Q: The target is a bacterial gamma-glutamylcyclotransferase family protein.

Target sequence: MFVYGTLRAGGANHYLLAGQTLVGSARTEPAFEFASLGAYPAMALGGRTSVIGEVYAVDAAGLAKLDWLEGHPEYYRRTPIRLDSGDDVLAYLLSPELIEGHSRIPNGDWMDVQQCEEE

Starting nanobody binder, numbered sequentially along the chain: EVQLVESGGGLVRAGGSLRLSCAASLRSLFGGYSTVGWFRQDPGKEREFVAAIRILDGSTSYPDSVKGRFTISKDNARNAVYLQMNNLKPEDTAVYYCAVSYTYYYSASSFRYWGQGTQVTVSS

Computed backbone of the complex, before any changes:
Amino acid sequence: MFVYGTLRAGGANHYLLAGQTLVGSARTEPAFEFASLGAYPAMALGGRTSVIGEVYAVDAAGLAKLDWLEGHPEYYRRTPIRLDSGDDVLAYLLSPELIEGHSRIPNGDWMDVQQCEEE
Amino acid sequence: EVQLVESGGGLVRAGGSLRLSCAASLRSLFGGYSTVGWFRQDPGKEREFVAAIRILDGSTSYPDSVKGRFTISKDNARNAVYLQMNNLKPEDTAVYYCAVSYTYYYSASSFRYWGQGTQVTVSS
């Protein structure tokens, strides 16, 4: 599972990954829209942003917790995506219509948005 | 296949109490980013916001017309949301709807999923 927002290390919902195995840091191919919804970000198909995140190996119990947080499939959808390494992973994507009018994060890093606000 | 089902409506005398329930067909409908709300509607009028709860932190909101009389709550184990309505008045007579949103706004247009409604009638 590729996570790019509040589930990342230091994020407000990272505790939901407790007991899951960190595989490593990663970046997607430059094929996405990436936007802030205020308290959390959204990744969507159809842009040129390369999104920064972390990959976790998640078991069935962990997946159920993430699906609950993300409202899968009614809100976010677990979607196969390609990393810049060429590896395929799952990520939670929002439909492009739901990010219309929201501020874009063109450097692909949600933590830079959070870090700037703290200073 | 997304379903919200309201129950607990009925006829009650003024000053009485009712507890409405909203059950979701999918656990993820009451997921972490969800806001669950209650609305009510008289025939020929727009839906009026009555109560909301944010699932993740449990924070609640009410308009002045019901504040202090109505209480929204959640039960994560039963995947249900409740509206406790106390000191009911004839003007509370309406069809009550449960709804789900993922936004910070409490307008009816911001809610994405809706139940079929349950009738509440308060007699004088």

A: All structures and outcomes here are computed predictions, untested by experiment.

Q: Is p.Ser28Arg + p.Arg112Asn bad news for predicted binding?

A: Yes, very bad news. In the parent sequence, binder Ser28 in CDR1 lies against target Gly71 and hydrogen-bonds to Glu74 and the His72 backbone, while Arg112 in CDR3 only grazes the target. The candidate cannot be placed reliably. Arginine may be too long for the serine's niche, but the two replacements cannot be judged separately here.

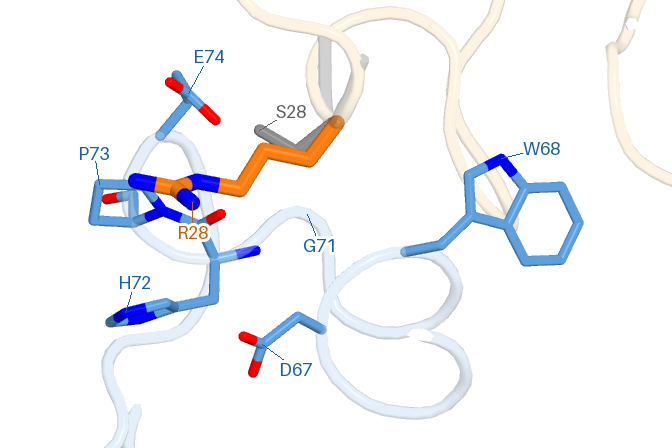
Binder p.Ser28Arg, overlaid on the parent's pose near target Gly71, His72 and Glu74, with the old side chain gray, the new one orange and target residues blue. Here and below, any dashes link polar atoms that lie close in one sampled model; the text counts only contacts that most of the models share.

Q: Does p.Thr103Leu make a better or a worse binder?

A: A worse one, by prediction, so it is dropped. Binder Thr103 in CDR3 has no stable contact with the target, yet with leucine the binding position becomes uncertain. The contacts do not explain this.

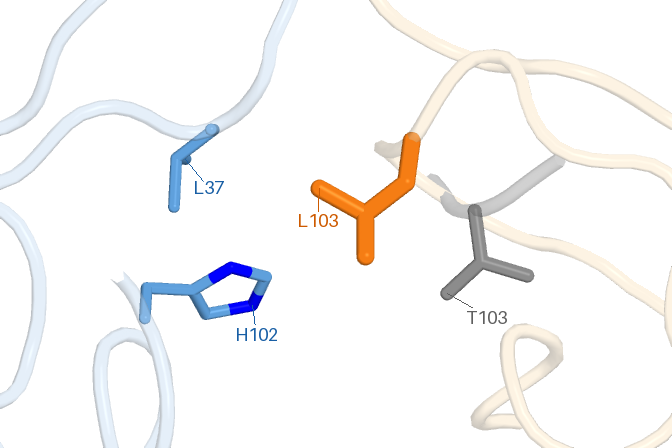
Binder p.Thr103Leu near target Leu37 and His102.

Q: Describe the change in predicted affinity from p.Tyr104Thr + p.Tyr105Ser.

A: Predicted affinity rises, and this candidate becomes the parent sequence. In the binder's CDR3, Tyr104 only brushes target Ala39 and Tyr105 has no lasting contact. Neither smaller residue engages the target. Shedding two largely unused rings may help the loop settle, though the contacts offer no direct explanation.

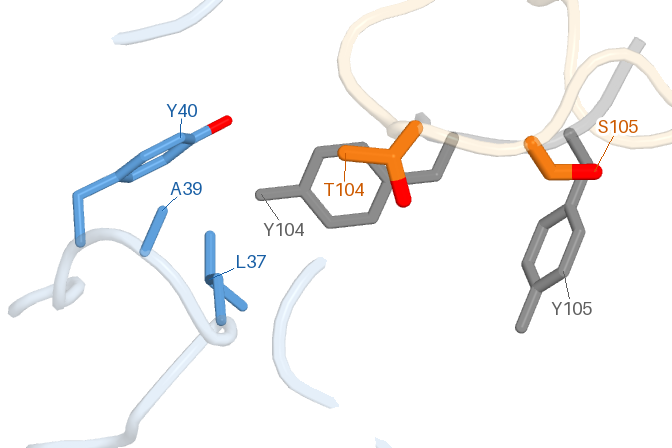
Binder p.Tyr104Thr + p.Tyr105Ser near target Leu37, Ala39 and Tyr40.

Q: Is p.Phe30Asp bad news for binding?

A: Yes, the predicted loss is large. Binder Phe30 in CDR1 hydrogen-bonds through its backbone to target Trp68. Aspartate has the same backbone atoms, yet no dependable pose emerges. The phenyl ring may support the loop's shape in a way that a small, charged group cannot.

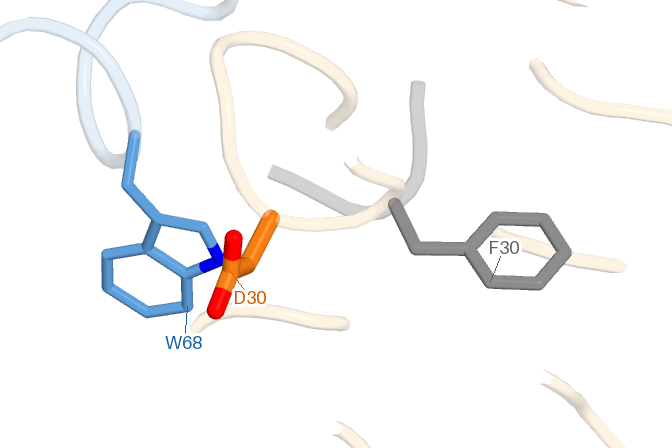
Binder p.Phe30Asp, overlaid on the parent's pose beside target Trp68.

Q: Is the binder better or worse with p.Leu26Asn + p.Leu29Ile + p.Tyr102Arg?

A: Worse, in the prediction, and the parent sequence stays. Binder Leu26 and Leu29 both rest against target Glu74; Asn26 hydrogen-bonds to it instead, and Ile29 keeps the contact. Binder Arg102, like the tyrosine, touches target Tyr75 and makes a backbone hydrogen bond to Tyr40. Lost nonpolar or aromatic surface might outweigh the new bond, but no single replacement can be blamed.

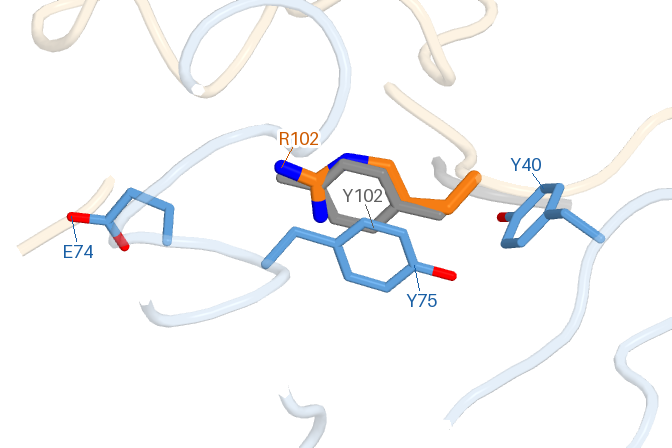
Binder p.Tyr102Arg with target Tyr40, Glu74 and Tyr75.

Q: How does predicted affinity respond to p.Tyr33Arg?

A: It rises, and the replacement is kept. Binder Tyr33 in CDR1 sits among target Tyr40, Leu69, Glu70, Tyr75 and Tyr76, hydrogen-bonding to Thr6, Asn13 and the Leu69 backbone. Arginine gives up Asn13 and Tyr76, retains the rest and forms a salt bridge with Glu70. Binder Gly32 also gains a backbone bond to target Leu69, which binder Leu56 now touches. Arginine probably suits this site because its long stem fits between the rings while its charge complements the glutamate.

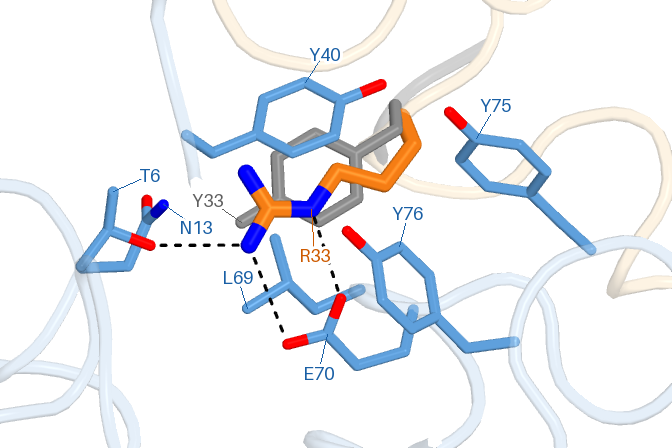
Binder p.Tyr33Arg among target Thr6, Asn13, Tyr40, Leu69, Glu70 and Tyr75.

Q: Is p.Arg27Lys + p.Leu56Phe bad news for binding?

A: Yes, predicted binding is far weaker. Binder Arg27 lies against target Trp68, whereas lysine finds no stable partner. In CDR2, Leu56 covers target Trp68 and Leu69, while phenylalanine meets Asn13 and Leu69. Binder Ile55 also leaves Trp68 and Gly32 loses its bond to Leu69, although Arg33 gains target Tyr76. Uncovering the tryptophan is a plausible cause, to which either replacement could contribute.

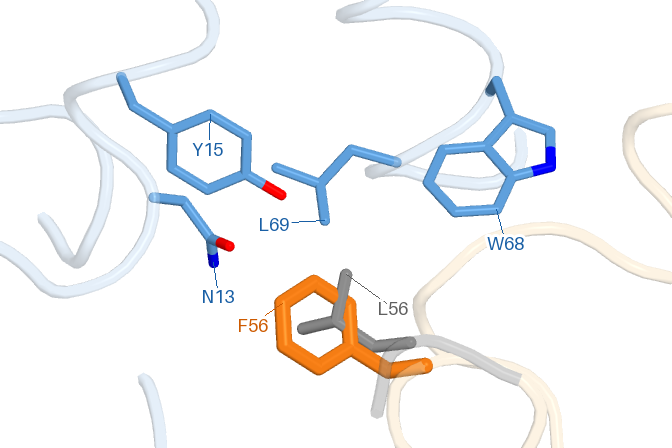
Binder p.Leu56Phe near target Asn13, Trp68 and Leu69.

Q: Does p.Gly32Ser + p.Leu56Ile + p.Tyr102Phe give a better or a worse binder?

A: A much worse one, as modelled. In the parent sequence, Gly32 bonds to the backbone of target Trp68 and Leu69, Leu56 leans on those same residues, and Tyr102 engages target Tyr40 and Tyr75. The candidate has no trustworthy pose. Such a close backbone approach may require glycine, but the other replacements could also be responsible.

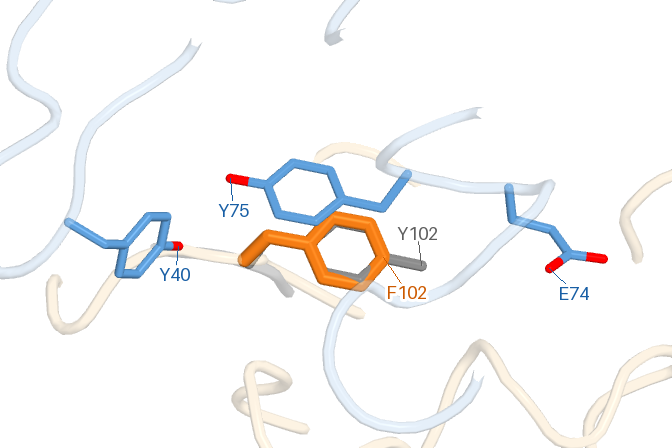
Binder p.Tyr102Phe with target Tyr40, Glu74 and Tyr75.

Q: Describe the change in predicted affinity from p.Ser28Arg alone.

A: It falls sharply. Binder Ser28 touches only target Gly71 in this parent sequence. Arginine adds contact with Asp67 and His72, a salt bridge to Asp67 and a hydrogen bond to the His72 backbone, and binder Arg33 picks up target Tyr76. However, binder Phe30 loses its bond to target Trp68, Gly32 its bond to Leu69, and Ile55 its contact with Trp68. Fitting the long side chain seems to disturb the loop's backbone attachment, costing more than the salt bridge returns.

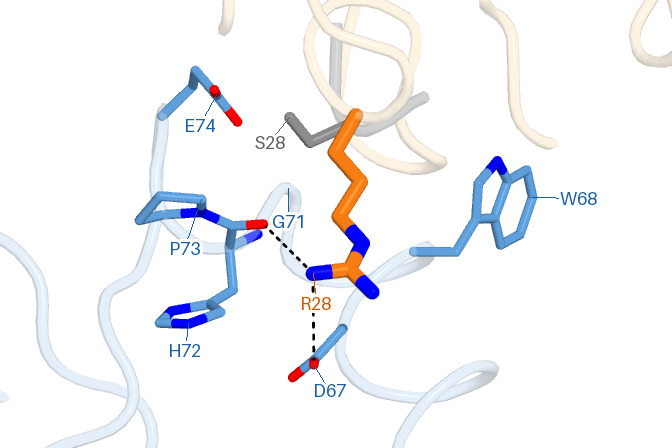
Binder p.Ser28Arg beside target Asp67, Gly71, His72 and Glu74.

Q: Is p.Ser28Thr bad news for binding?

A: No, it is predicted to be good news, and it enters the parent sequence. Where binder Ser28 meets only target Gly71, threonine nestles against Asp67, Gly71 and His72 and hydrogen-bonds to Glu74 and the His72 backbone. The starting serine makes those bonds too, so the extra methyl group may steady the hydroxyl and fill the niche without arginine's bulk.

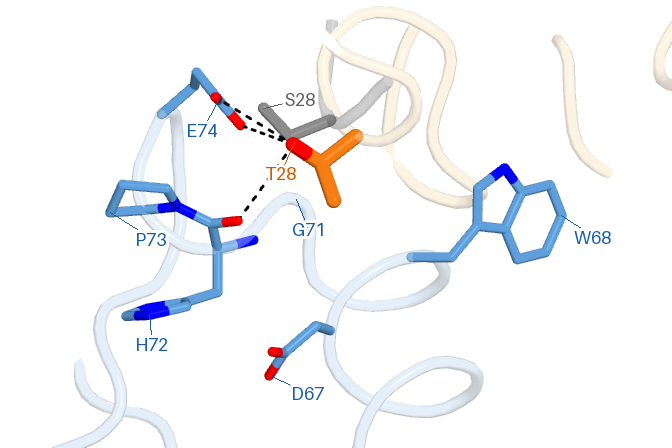
Binder p.Ser28Thr beside target Asp67, Gly71, His72 and Glu74.

Q: Is the binder better or worse with p.Tyr102Ile?

A: Far worse, according to the prediction. Both residues at this CDR3 position touch target Tyr75, but with isoleucine, binder Thr28 loses contact with target Asp67 and binder Tyr113 no longer rests on Glu74. A flat ring may brace the interface better than a short, branched chain.

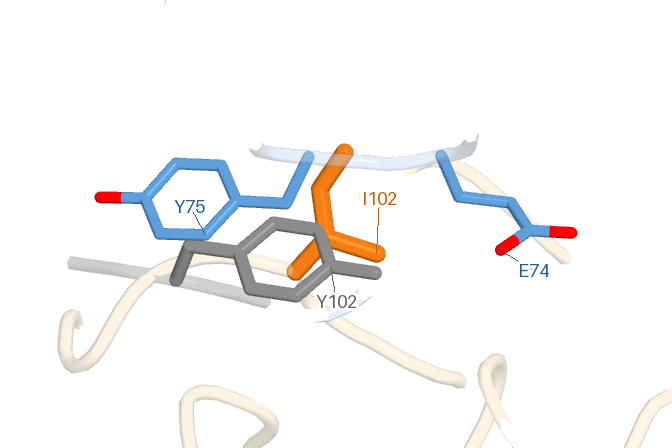
Binder p.Tyr102Ile beside target Glu74 and Tyr75.

Q: What happens to predicted affinity with p.Gly31Leu?

A: It falls steeply. Binder Gly31 makes only glancing contact with target Trp68 and Leu69, but it lies between two CDR1 residues that bond to the target through their backbones. With leucine, the complex has no reliable arrangement. The loop probably needs glycine's flexibility or small size here.

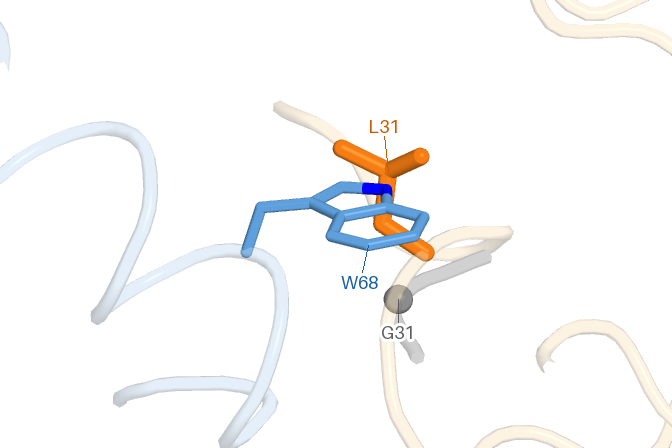
Binder p.Gly31Leu, overlaid on the parent's pose beside target Trp68.

Q: Is p.Thr104Gly bad news for binding?

A: No, the prediction is neither good nor bad, and Thr104 stays. Neither residue at this binder position holds a contact with the target, consistent with the threonine side chain contributing little.

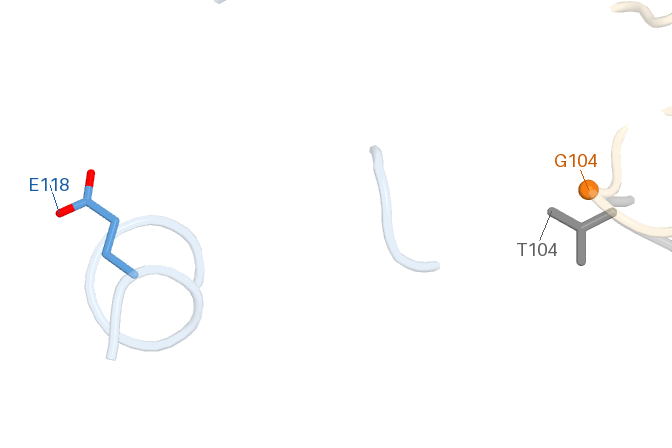
Binder p.Thr104Gly near target Glu118.

Q: Does p.Thr103Leu make the current parent sequence a better or a worse binder?

A: Neither; predicted binding stays comparable, and Thr103 is retained. Neither threonine nor leucine has a lasting target contact. The same replacement is harmful in the starting binder, so its effect appears to depend on the surrounding sequence.

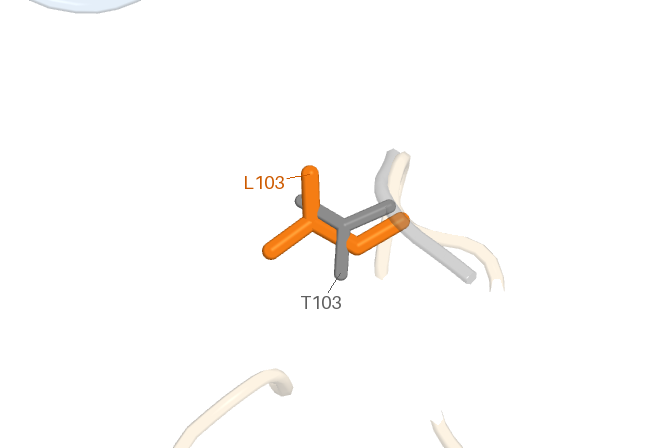
Binder p.Thr103Leu, with no target residue close enough to be drawn.

Q: Describe the change in predicted affinity from p.Arg112Ala.

A: It holds about steady, and the parent sequence is unchanged. Binder Arg112 skims target Glu74, Tyr75 and Leu98, and alanine loses even that. A positive charge near a glutamate seems to count for little without a stable pairing.

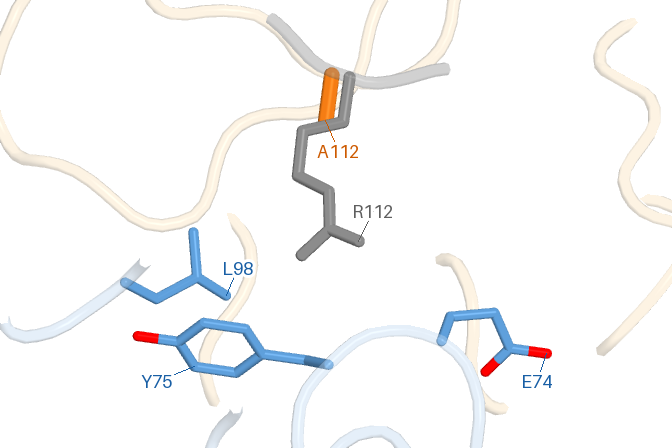
Binder p.Arg112Ala near target Glu74, Tyr75 and Leu98.

Q: Is p.Thr35Ile + p.Ser101Gly + p.Ser107Arg bad news for binding?

A: No, predicted binding improves, and all three are carried forward. Binder position 35 in CDR1 and positions 101 and 107 in CDR3 have no consistent target contact before or after. An effect on loop shape is possible, but the contacts neither explain the gain nor single out a replacement.

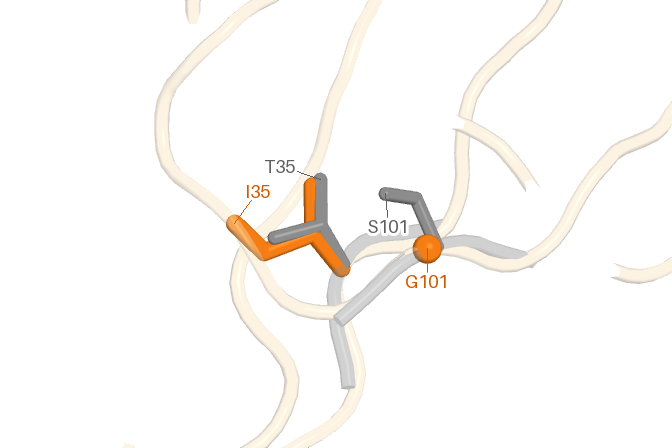
Binder p.Thr35Ile + p.Ser101Gly, with no target residue close enough to be drawn.

Q: Does p.Arg33Asn make a better or a worse binder?

A: A far worse one, by prediction. Asparagine still touches target Tyr40 and Tyr75 and bonds to the Leu69 backbone, but it loses Thr6 and swaps the Glu70 salt bridge for a neutral hydrogen bond. Binder Thr28 also loses target Asp67, and Gly32 its bond to Leu69. Tyrosine and arginine both reach Thr6, suggesting that this site rewards length as well as charge.

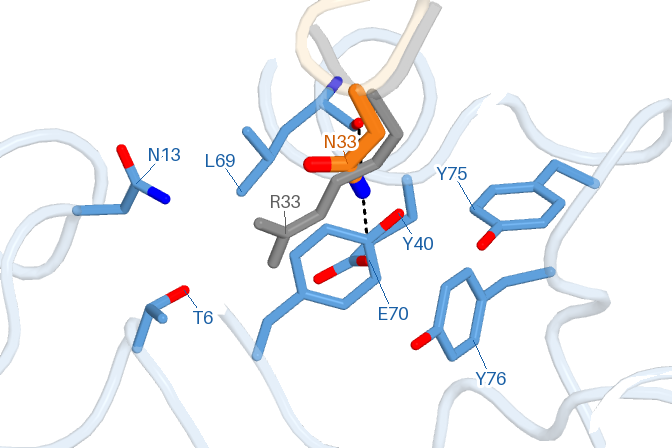
Binder p.Arg33Asn among target Thr6, Tyr40, Leu69, Glu70 and Tyr75.

Q: How does predicted affinity respond to p.Phe30Met + p.Gly31Val + p.Gly32Met?

A: It falls greatly. This stretch of the binder's CDR1 normally runs along target Trp68 and Leu69, held by backbone hydrogen bonds from Phe30 and Gly32, and the candidate cannot be positioned with confidence. Bulky residues in place of both glycines may crowd or reshape the loop, as leucine seems to at position 31, though the individual effects are unresolved.

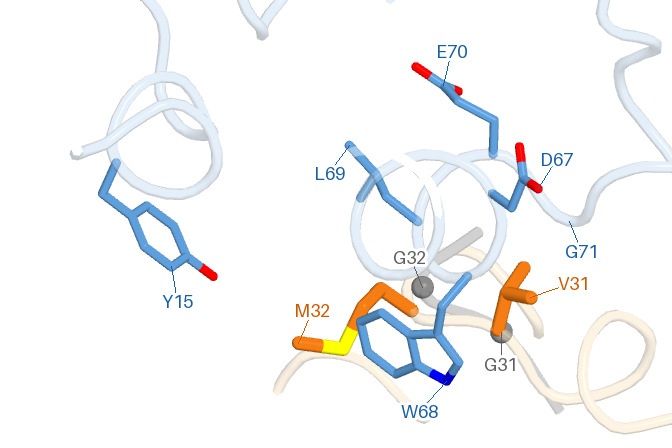
Binder p.Gly31Val + p.Gly32Met, overlaid on the parent's pose near target Trp68, Leu69 and Glu70.

Q: Which design is best overall?

A: The one carrying p.Ser28Thr + p.Tyr33Arg + p.Thr35Ile + p.Ser101Gly + p.Tyr104Thr + p.Tyr105Ser + p.Ser107Arg. It is predicted to bind far better than the starting nanobody, with a confidently modelled interface.

Final sequence: EVQLVESGGGLVRAGGSLRLSCAASLRTLFGGRSIVGWFRQDPGKEREFVAAIRILDGSTSYPDSVKGRFTISKDNARNAVYLQMNNLKPEDTAVYYCAVGYTTSYRASSFRYWGQGTQVTVSS

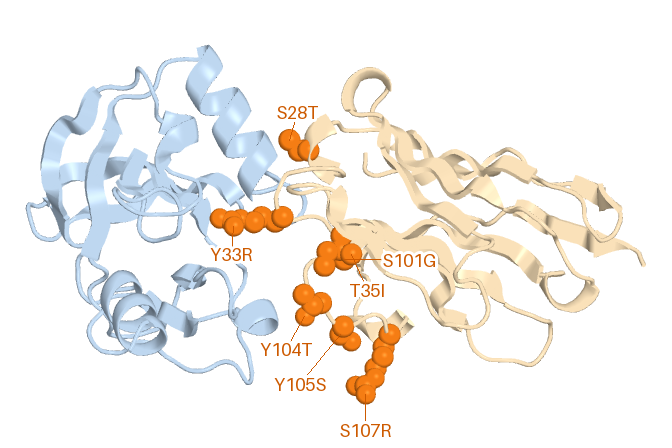
The whole final complex, with the target pale blue, the binder pale orange and side chains that differ from the start as orange spheres.

Q: What does this target want from a binder?

A: The predictions favor a CDR1 that fits closely along target Asp67 to Tyr75. Binder position 33 does best with a long, positive side chain, arginine, reaching Thr6 and pairing with Glu70. Position 28 prefers a compact hydroxyl-bearing residue, threonine, beside Gly71, His72 and Glu74. Phe30 and Gly31 appear to support the backbone bonds to target Trp68 and Leu69, and Gly32, changed only in combination, also looks worth keeping.

Around this core, the favored design has nonpolar Ile55 and Leu56 on target Trp68, Leu26, Leu29 and Tyr113 on target Glu74, and aromatic Tyr102 against target Tyr75. Binder positions 104 and 112 tolerate smaller residues.

The predictions argue against arginine at binder position 28, aspartate at 30, bulk at 31, a short neutral residue at 33 and isoleucine at 102. They also warn against gaining a salt bridge or hydrogen bond at the expense of the backbone bonds and close packing already in place.